# Side-chain edits in a minibinder against Peptidase C13

A tyrosine on a loop of Peptidase C13, from Alphaproteobacteria, stood out at the site covered by this 79-residue minibinder, amid nonpolar side chains and flanking arginines. All structures and binding outcomes described here were predicted by computation, not measured in a laboratory.

Target sequence: MSRMSWLVKGCLAAAVAGFAAGCAQTSTLTAPAVPAAQGSTSLQPATWKALLVAADDAQPVFSNAVDALRERLMAFGLSAGDISVLKADSSVRDAVADRRNIERQRERLAGPPGAGCFVFITSHGYPRGGLVVARSRAVIGPGYLDQLLDQACGERPTVVVASGCFSGVYTADRGMRRPNRVILAAARSDLPSFGCGAQERYTYYDRCFLESLRRGAPWQSIVDGIRVCVDAQERRRGDPASHPQAFIGGGVAQLTAF

Starting binder sequence: MDREKLEKIIREQLEKYFPDVDVEEVVEKIADLVEKNQIDLDELHDNVIKALDEDFDENDFSVQASLGYILYYVRIKLR

Modelled complex:
């Protein structure tokens, strides 16, 4: 593999101050929201549209995660036509995870009013910038992702999973924190996430997301399961804590998975 | 800061994520910059990107992200 050349771009010294939101934005298990969930599953989306993006191919863990997740969603009852998959290593031009295809494929997230809108992005995370789109030599900033979700999903119940180092920038961004959104992030905005080694099948976060995802489970329950699972992985492997983050908007507090 | 431990951690991470890079000079450059700035990781990351502009493609944000990960990992492991 040849050495890569480097062109210095302008400083990313624009201070993305994620500190205010990085430490205490998780929901608490003391919430009495459970009583409101008794006997009412009719508040859930009847259908879902999904976009799964492996936005980097430096390691196989990213493509592995979206493949496994696609199979899981089909087992939950989504059709192949309800699920769009983009991969940085795709041999199919229109299925390559680049900026152009991400913008084009968001139209496949369109659905009837009230349909669920699910976006899963797994990649390397750029410090304070967002998830990397390797084929476009770019990052998905929180402002860009907010705009993409607004255009693709609108006011529909929306779940966004941002898996990568420093991905808490998406839960910390005020524009991202809309009432109709569940936002899951693999780490605090100032911390790495782990598990990208060549010996891994999934990153720790993606493994724990797949293990915690159950059809019909409240997203708060999935968040709690992910935190326990990630902590166990980090302790087993001797890695420091990444502190996965979550935001659950008030309009989707009772939302369940698929 | 234990320079030998610092260089060992940097080398292991570079070999893991950049196996084709000539690591010895890169390890020393990163270690020098880490010793000079143990507080502001954004500034450190920018300085590392700049210092390695002949070793890595500056337009490759996957590379930049991996370098940022290495710096955060080093800081955490050396506490």

That tyrosine, target Y126, lay against binder H45, Q64 and A65. Helix 4 of the binder supplied most of the interface: F61 rested on target strand residues V132, R137, A138 and V139, while Y69, Y72, Y73 and I76 met the loops carrying target C165, F166, P192, F194 and P240. Binder D42 and D57 formed salt bridges with target R128 and R137, respectively.

Trial 1. K to M at position 50 and E to M at position 54 ranked lower than the starting design. Neither helix 3 residue had a steady target contact, and the variant could not be placed reliably on the target, so contacts did not explain the loss. Removing charges that can stabilize a helix may have contributed.

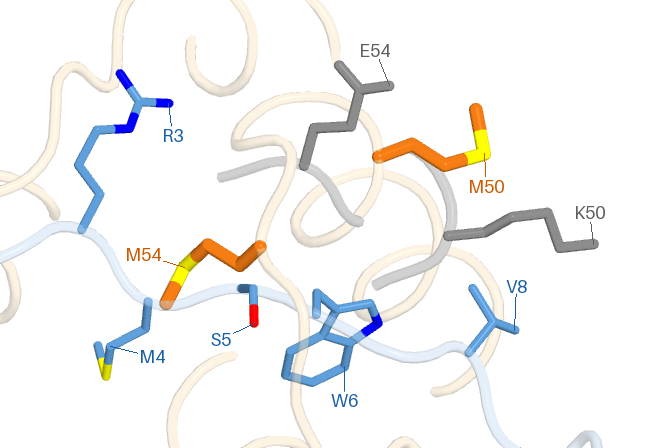
K to M at position 50 and E to M at position 54, overlaid on the earlier pose near target M4, S5 and W6, with old side chains gray, new ones orange and target residues blue. Only one of the repeated predictions is pictured each time, with dashes for its possible hydrogen bonds; the text goes by what most predictions agree on, which may be fewer bonds.

Trial 2. With K to E at position 16 and D to E at position 53, computed binding went down. Binder K16, in helix 1, had only grazed target Q59 and G197, and D53, in helix 3, had no lasting contact. The charge reversal was the larger chemical change, but the edits were not separated and the new pose was uncertain.

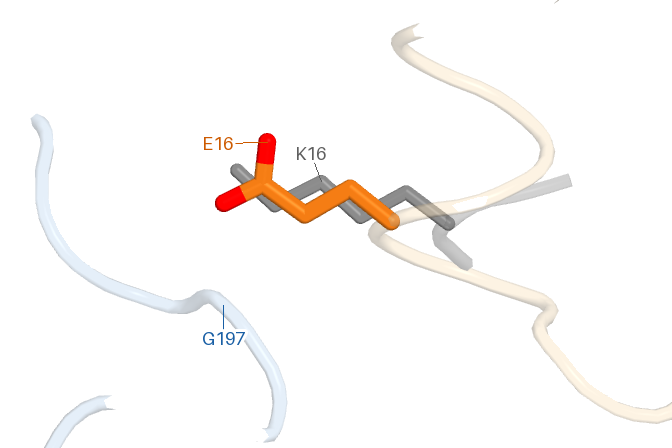
K to E at position 16, beside target G197.

Trial 3. D to W at position 57 weakened the modelled interaction. This loop aspartate had paired with target R137, a salt bridge that neutral tryptophan cannot make. Either the lost charge or the added bulk could have mattered, and there was no dependable pose to distinguish them.

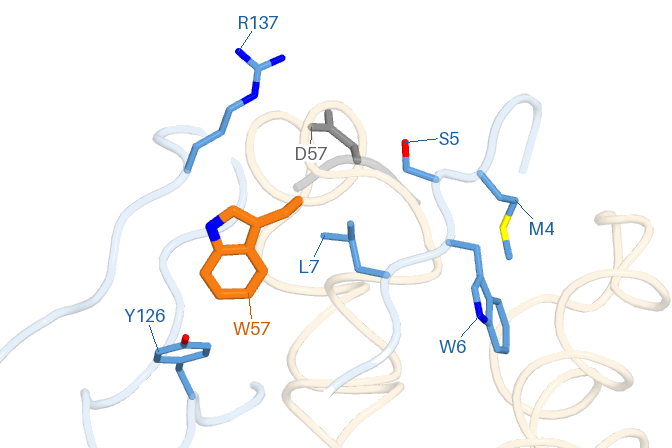
D to W at position 57, with target W6, Y126 and R137.

Trial 4. A to I at position 65 was expected to give a weaker binder. The alanine's methyl group had sat between helix 4 and target Y126. The isoleucine's contacts were unresolved, but a branched side chain plausibly needed more room than this close approach allowed.

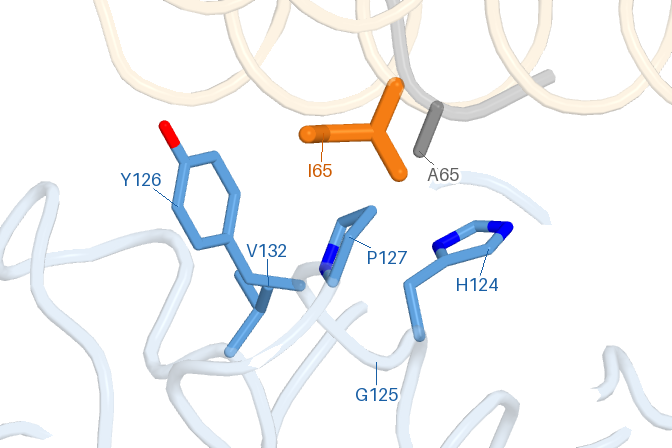
A to I at position 65, with target H124, Y126, P127 and V132.

Trial 5. N to F at position 59 ranked far lower. The loop asparagine had only brushed target R137, too little to explain such a drop, and the variant had no clear binding pose. Asparagine suits tight turns, so phenylalanine may have disturbed the loop leading into helix 4.

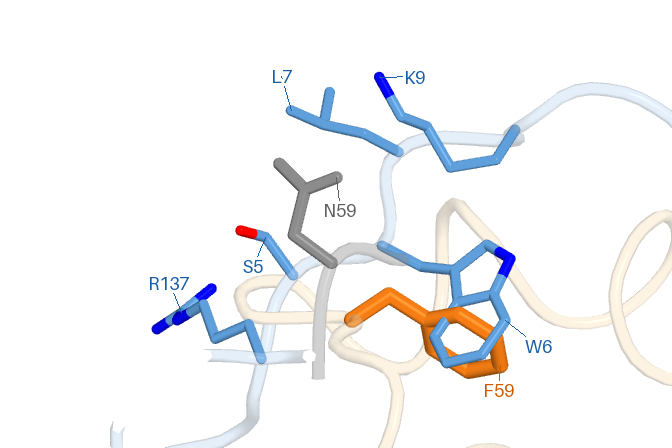
N to F at position 59, overlaid on the earlier pose near target W6, L7 and R137.

Trial 6. I to F at position 49 and Q to I at position 64 lowered computed binding. Binder I49, in helix 3, had lightly touched target Y126, whereas Q64, in helix 4, both lay against it and hydrogen-bonded to it. An isoleucine side chain cannot make that bond, a possible cause, although the paired edits and uncertain pose left the question open.

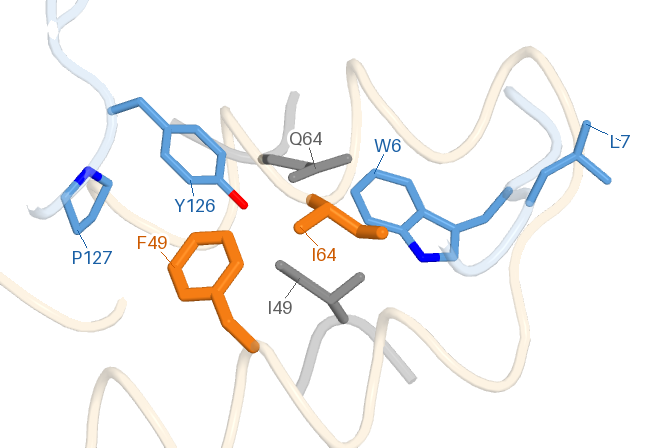
I to F at position 49 and Q to I at position 64, overlaid on the earlier pose near target Y126 and P127.

Trial 7. After I to D at position 49 and V to E at position 63, the modelled interaction got weaker. Binder I49 had been at the fringe of target Y126, and V63, in helix 4, had no regular target partner. The variant could not be positioned reliably; replacing nonpolar groups with acids may have unsettled the binder's own packing.

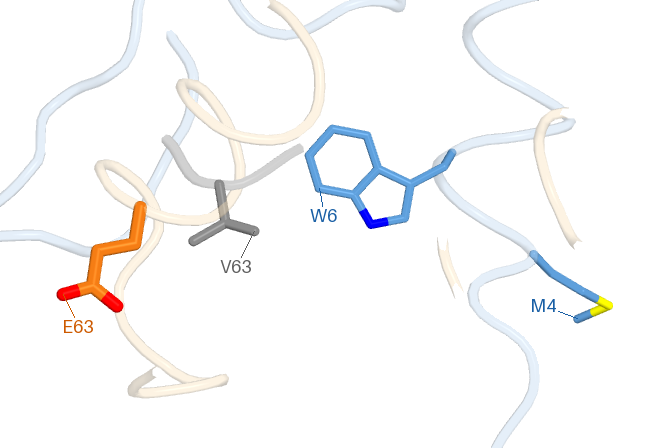
V to E at position 63, with target M4 and W6.

Trial 8. D to P at position 20 and E to W at position 58 sent computed binding sharply down. Neither loop residue had engaged the target steadily, and no trustworthy pose emerged, so contacts offered no explanation. Proline's rigidity or tryptophan's bulk might have reshaped a loop.

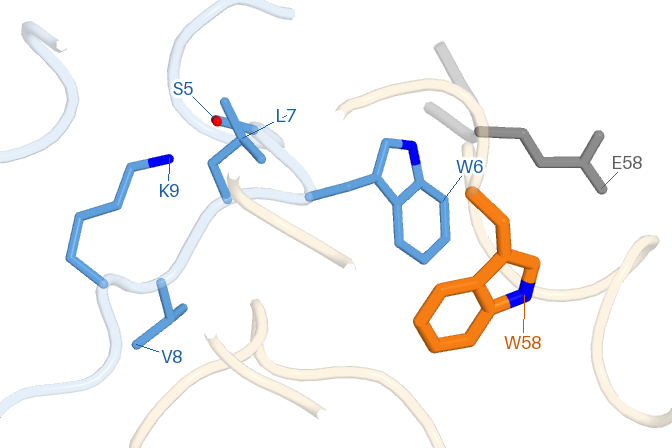
E to W at position 58, with target S5 through K9.

Trial 9. D to P at position 46 and F to A at position 61 ranked lower. Alanine removed the ring that had covered the target's strand patch around V132 and A138. Binder D46 had no steady target contact, but proline lacks the backbone hydrogen that helix 3 would normally use there. Either edit could have hurt, and the pose was unresolved.

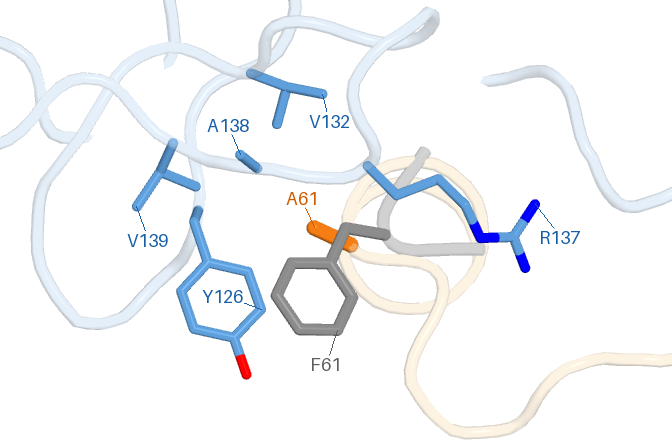
F to A at position 61, with target V132, R137, A138 and V139.

Trial 10. F to I at position 61 ranked far higher, replacing the start as the best design so far. Isoleucine kept contact with target V132, R137 and A138, gave up V139 and reached Y126. Elsewhere, binder Y73 gained target P240, and binder D57 lost its salt bridge to target R137, suggesting that this bridge was dispensable. A compact, branched hydrophobic group apparently fitted between the target's strands and its tyrosine better than a flat ring.

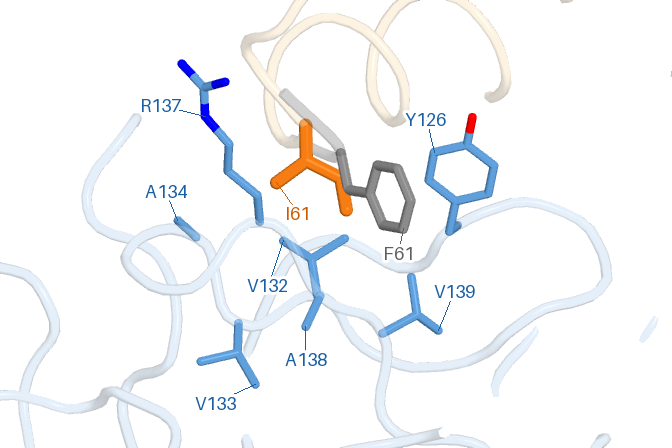
F to I at position 61, with target Y126, V132, R137 and A138.

Trial 11. Adding N to D at position 59 and A to F at position 65 made the modelled interaction much weaker than in the I61 design. Binder N59 had skimmed target R137, and A65 had rested on target Y126; their replacements could not be placed with confidence. Both positions had already fared badly when edited singly, so loop disruption, crowding or both may have been responsible.

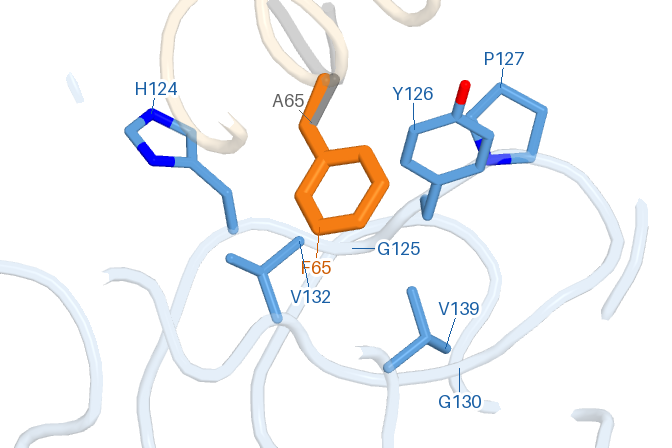
A to F at position 65, overlaid on the earlier pose near target H124, Y126 and V132.

Trial 12. G to Y at position 68 and Y to Q at position 69 raised computed binding, and both helix 4 edits were carried forward. Where glycine had scarcely reached target P127, tyrosine lay against P127 and F166. Binder Q69 retained target C165 and F194, let go of P192 and hydrogen-bonded to the S193 backbone. The pose also shifted: binder D57 and the N59 backbone bonded to target R137, binder Y72 moved from target P127 to P192, and binder H45 and A65 left target P127 and Y126, respectively. Filling a nonpolar gap and satisfying a backbone polar group could both have helped, but neither edit was tested alone.

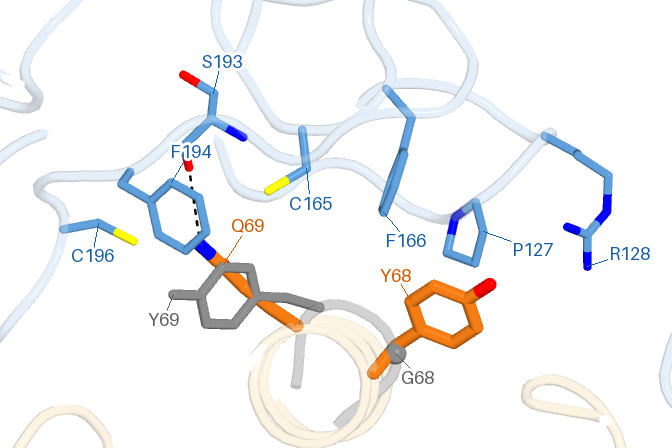
G to Y at position 68 and Y to Q at position 69, with target P127, C165, F166, S193 and F194.

Trial 13. D to S at position 53 and I to W at position 76 were expected to give a stronger binder, and both joined the best design so far. Position 53 had no steady target contact before or after. On helix 4, I76 had only just reached target P240, whereas tryptophan spread across G238, D239 and P240. Binder A65 gained target H124 and binder Y72 gained target P240, while binder K77 lost a hydrogen bond to the target G238 backbone. The broad ring covering this loop seemed the likelier contributor, though the serine's effect was not isolated.

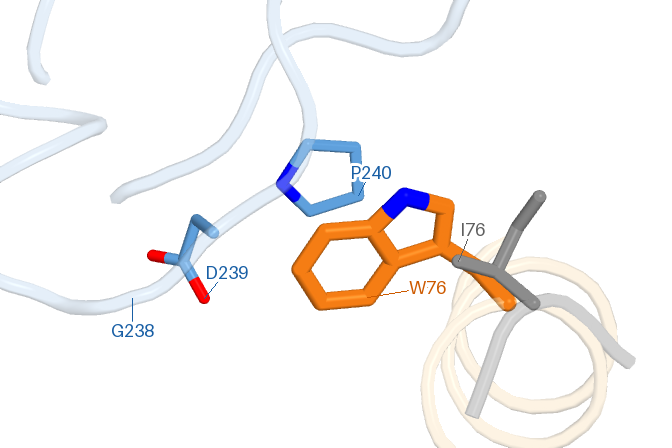
I to W at position 76, with target G238, D239 and P240.

Trial 14. A to Y at position 65 and W to Y at position 76 ranked far lower than the best design so far. Binder Y65 added target Y126, P127 and V132 to the existing H124 contact, while the smaller ring at 76 kept only target P240. Binder I61 traded target Y126 and A138 for A134, and the salt bridge to target R137 disappeared. Bulk at 65 may have gained contacts at its neighbors' expense, although reduced coverage at 76 could also explain the loss.

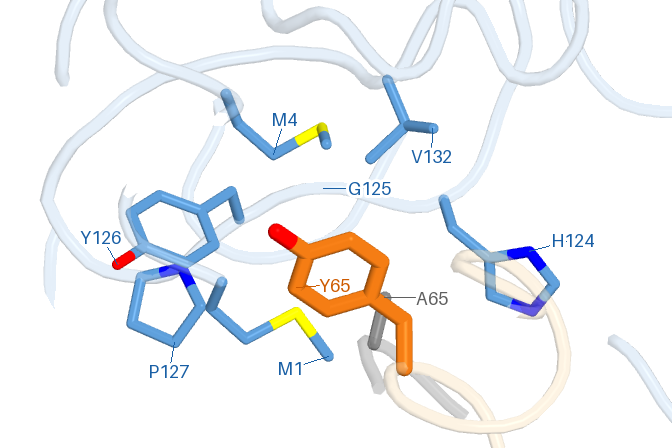
A to Y at position 65, with target H124, Y126, P127 and V132.

Trial 15. With K to Y at position 16 and S to K at position 62, computed binding went down. Binder Y16 kept the lysine's contacts with target G197 and A198 and added hydrogen bonds to E200 and the G197 backbone. On helix 4, K62 replaced the serine's hydrogen bond to target D56 with packing against D56, A58 and A134 and a salt bridge to the target's own D57. Binder H45 gained target Y126, but binder Q69 lost target F194. The new polar bonds perhaps failed to repay the cost of shedding water, though the contacts alone did not explain the decline.

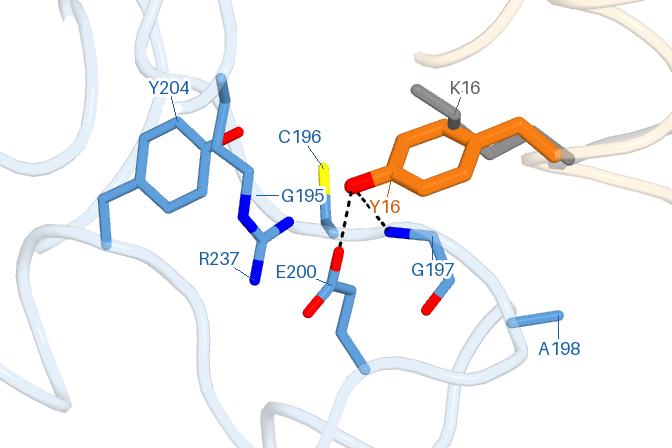
K to Y at position 16, with target G197, A198 and E200.

Trial 16. Q to M at position 69 left computed binding about unchanged, and glutamine was retained. Methionine still touched target C165 and F194, and exchanged the hydrogen bond to the S193 backbone for contact with C196. Extra nonpolar packing apparently balanced the lost polar bond.

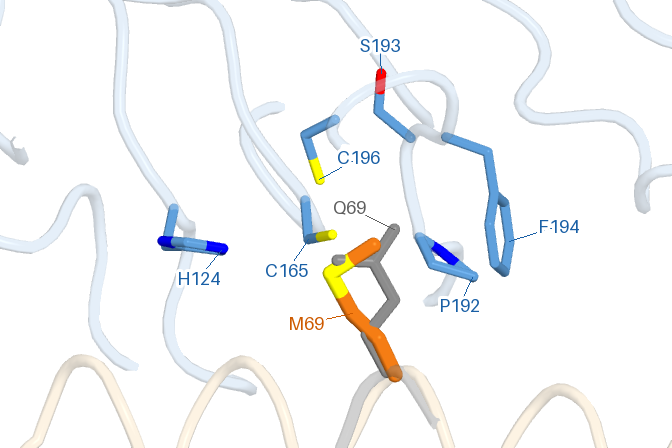
Q to M at position 69, with target C165, S193, F194 and C196.

The best design overall came from trial 13. It carried S53, I61, Y68, Q69 and W76, ranked far higher than the start and had a confidently predicted interface.

Final binder sequence: MDREKLEKIIREQLEKYFPDVDVEEVVEKIADLVEKNQIDLDELHDNVIKALSEDFDENDISVQASLYQILYYVRWKLR

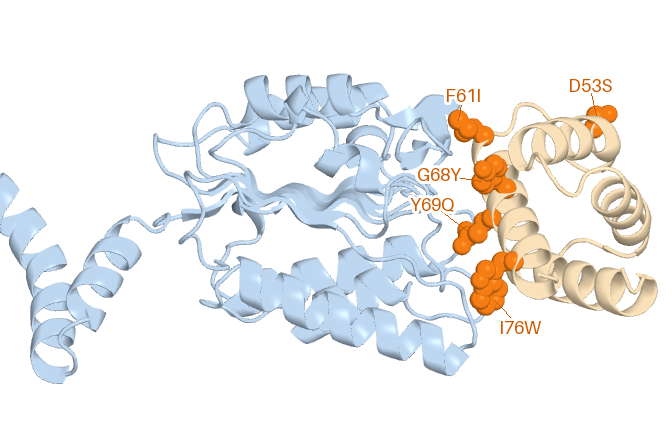
The final complex, with the target pale blue, the binder pale orange and side chains that differ from the start as orange spheres.

Against this target, the predictions favored an interface carried by helix 4. The clearest preference was isoleucine at 61, between target Y126 and the strands. Nearby, they favored keeping glutamine at 64 to bond with target Y126, a small residue at 65 and, less certainly, serine at 62 by target D56. Farther along, paired edits supported tyrosine at 68 against target P127 and F166, and tryptophan at 76 across target G238 to P240, with binder Y72 and Y73 covering the surface between. Position 69 accepted a flexible glutamine or methionine. Acids at 42 and 57 met the target's arginines at the rim.

The predictions disfavored bulk at 65 and large aromatics in the binder loop at 57 to 59. Paired edits also cautioned against alanine at 61, a smaller ring at 76, proline within helix 3 and acids in place of the nonpolar residues at 49 and 63.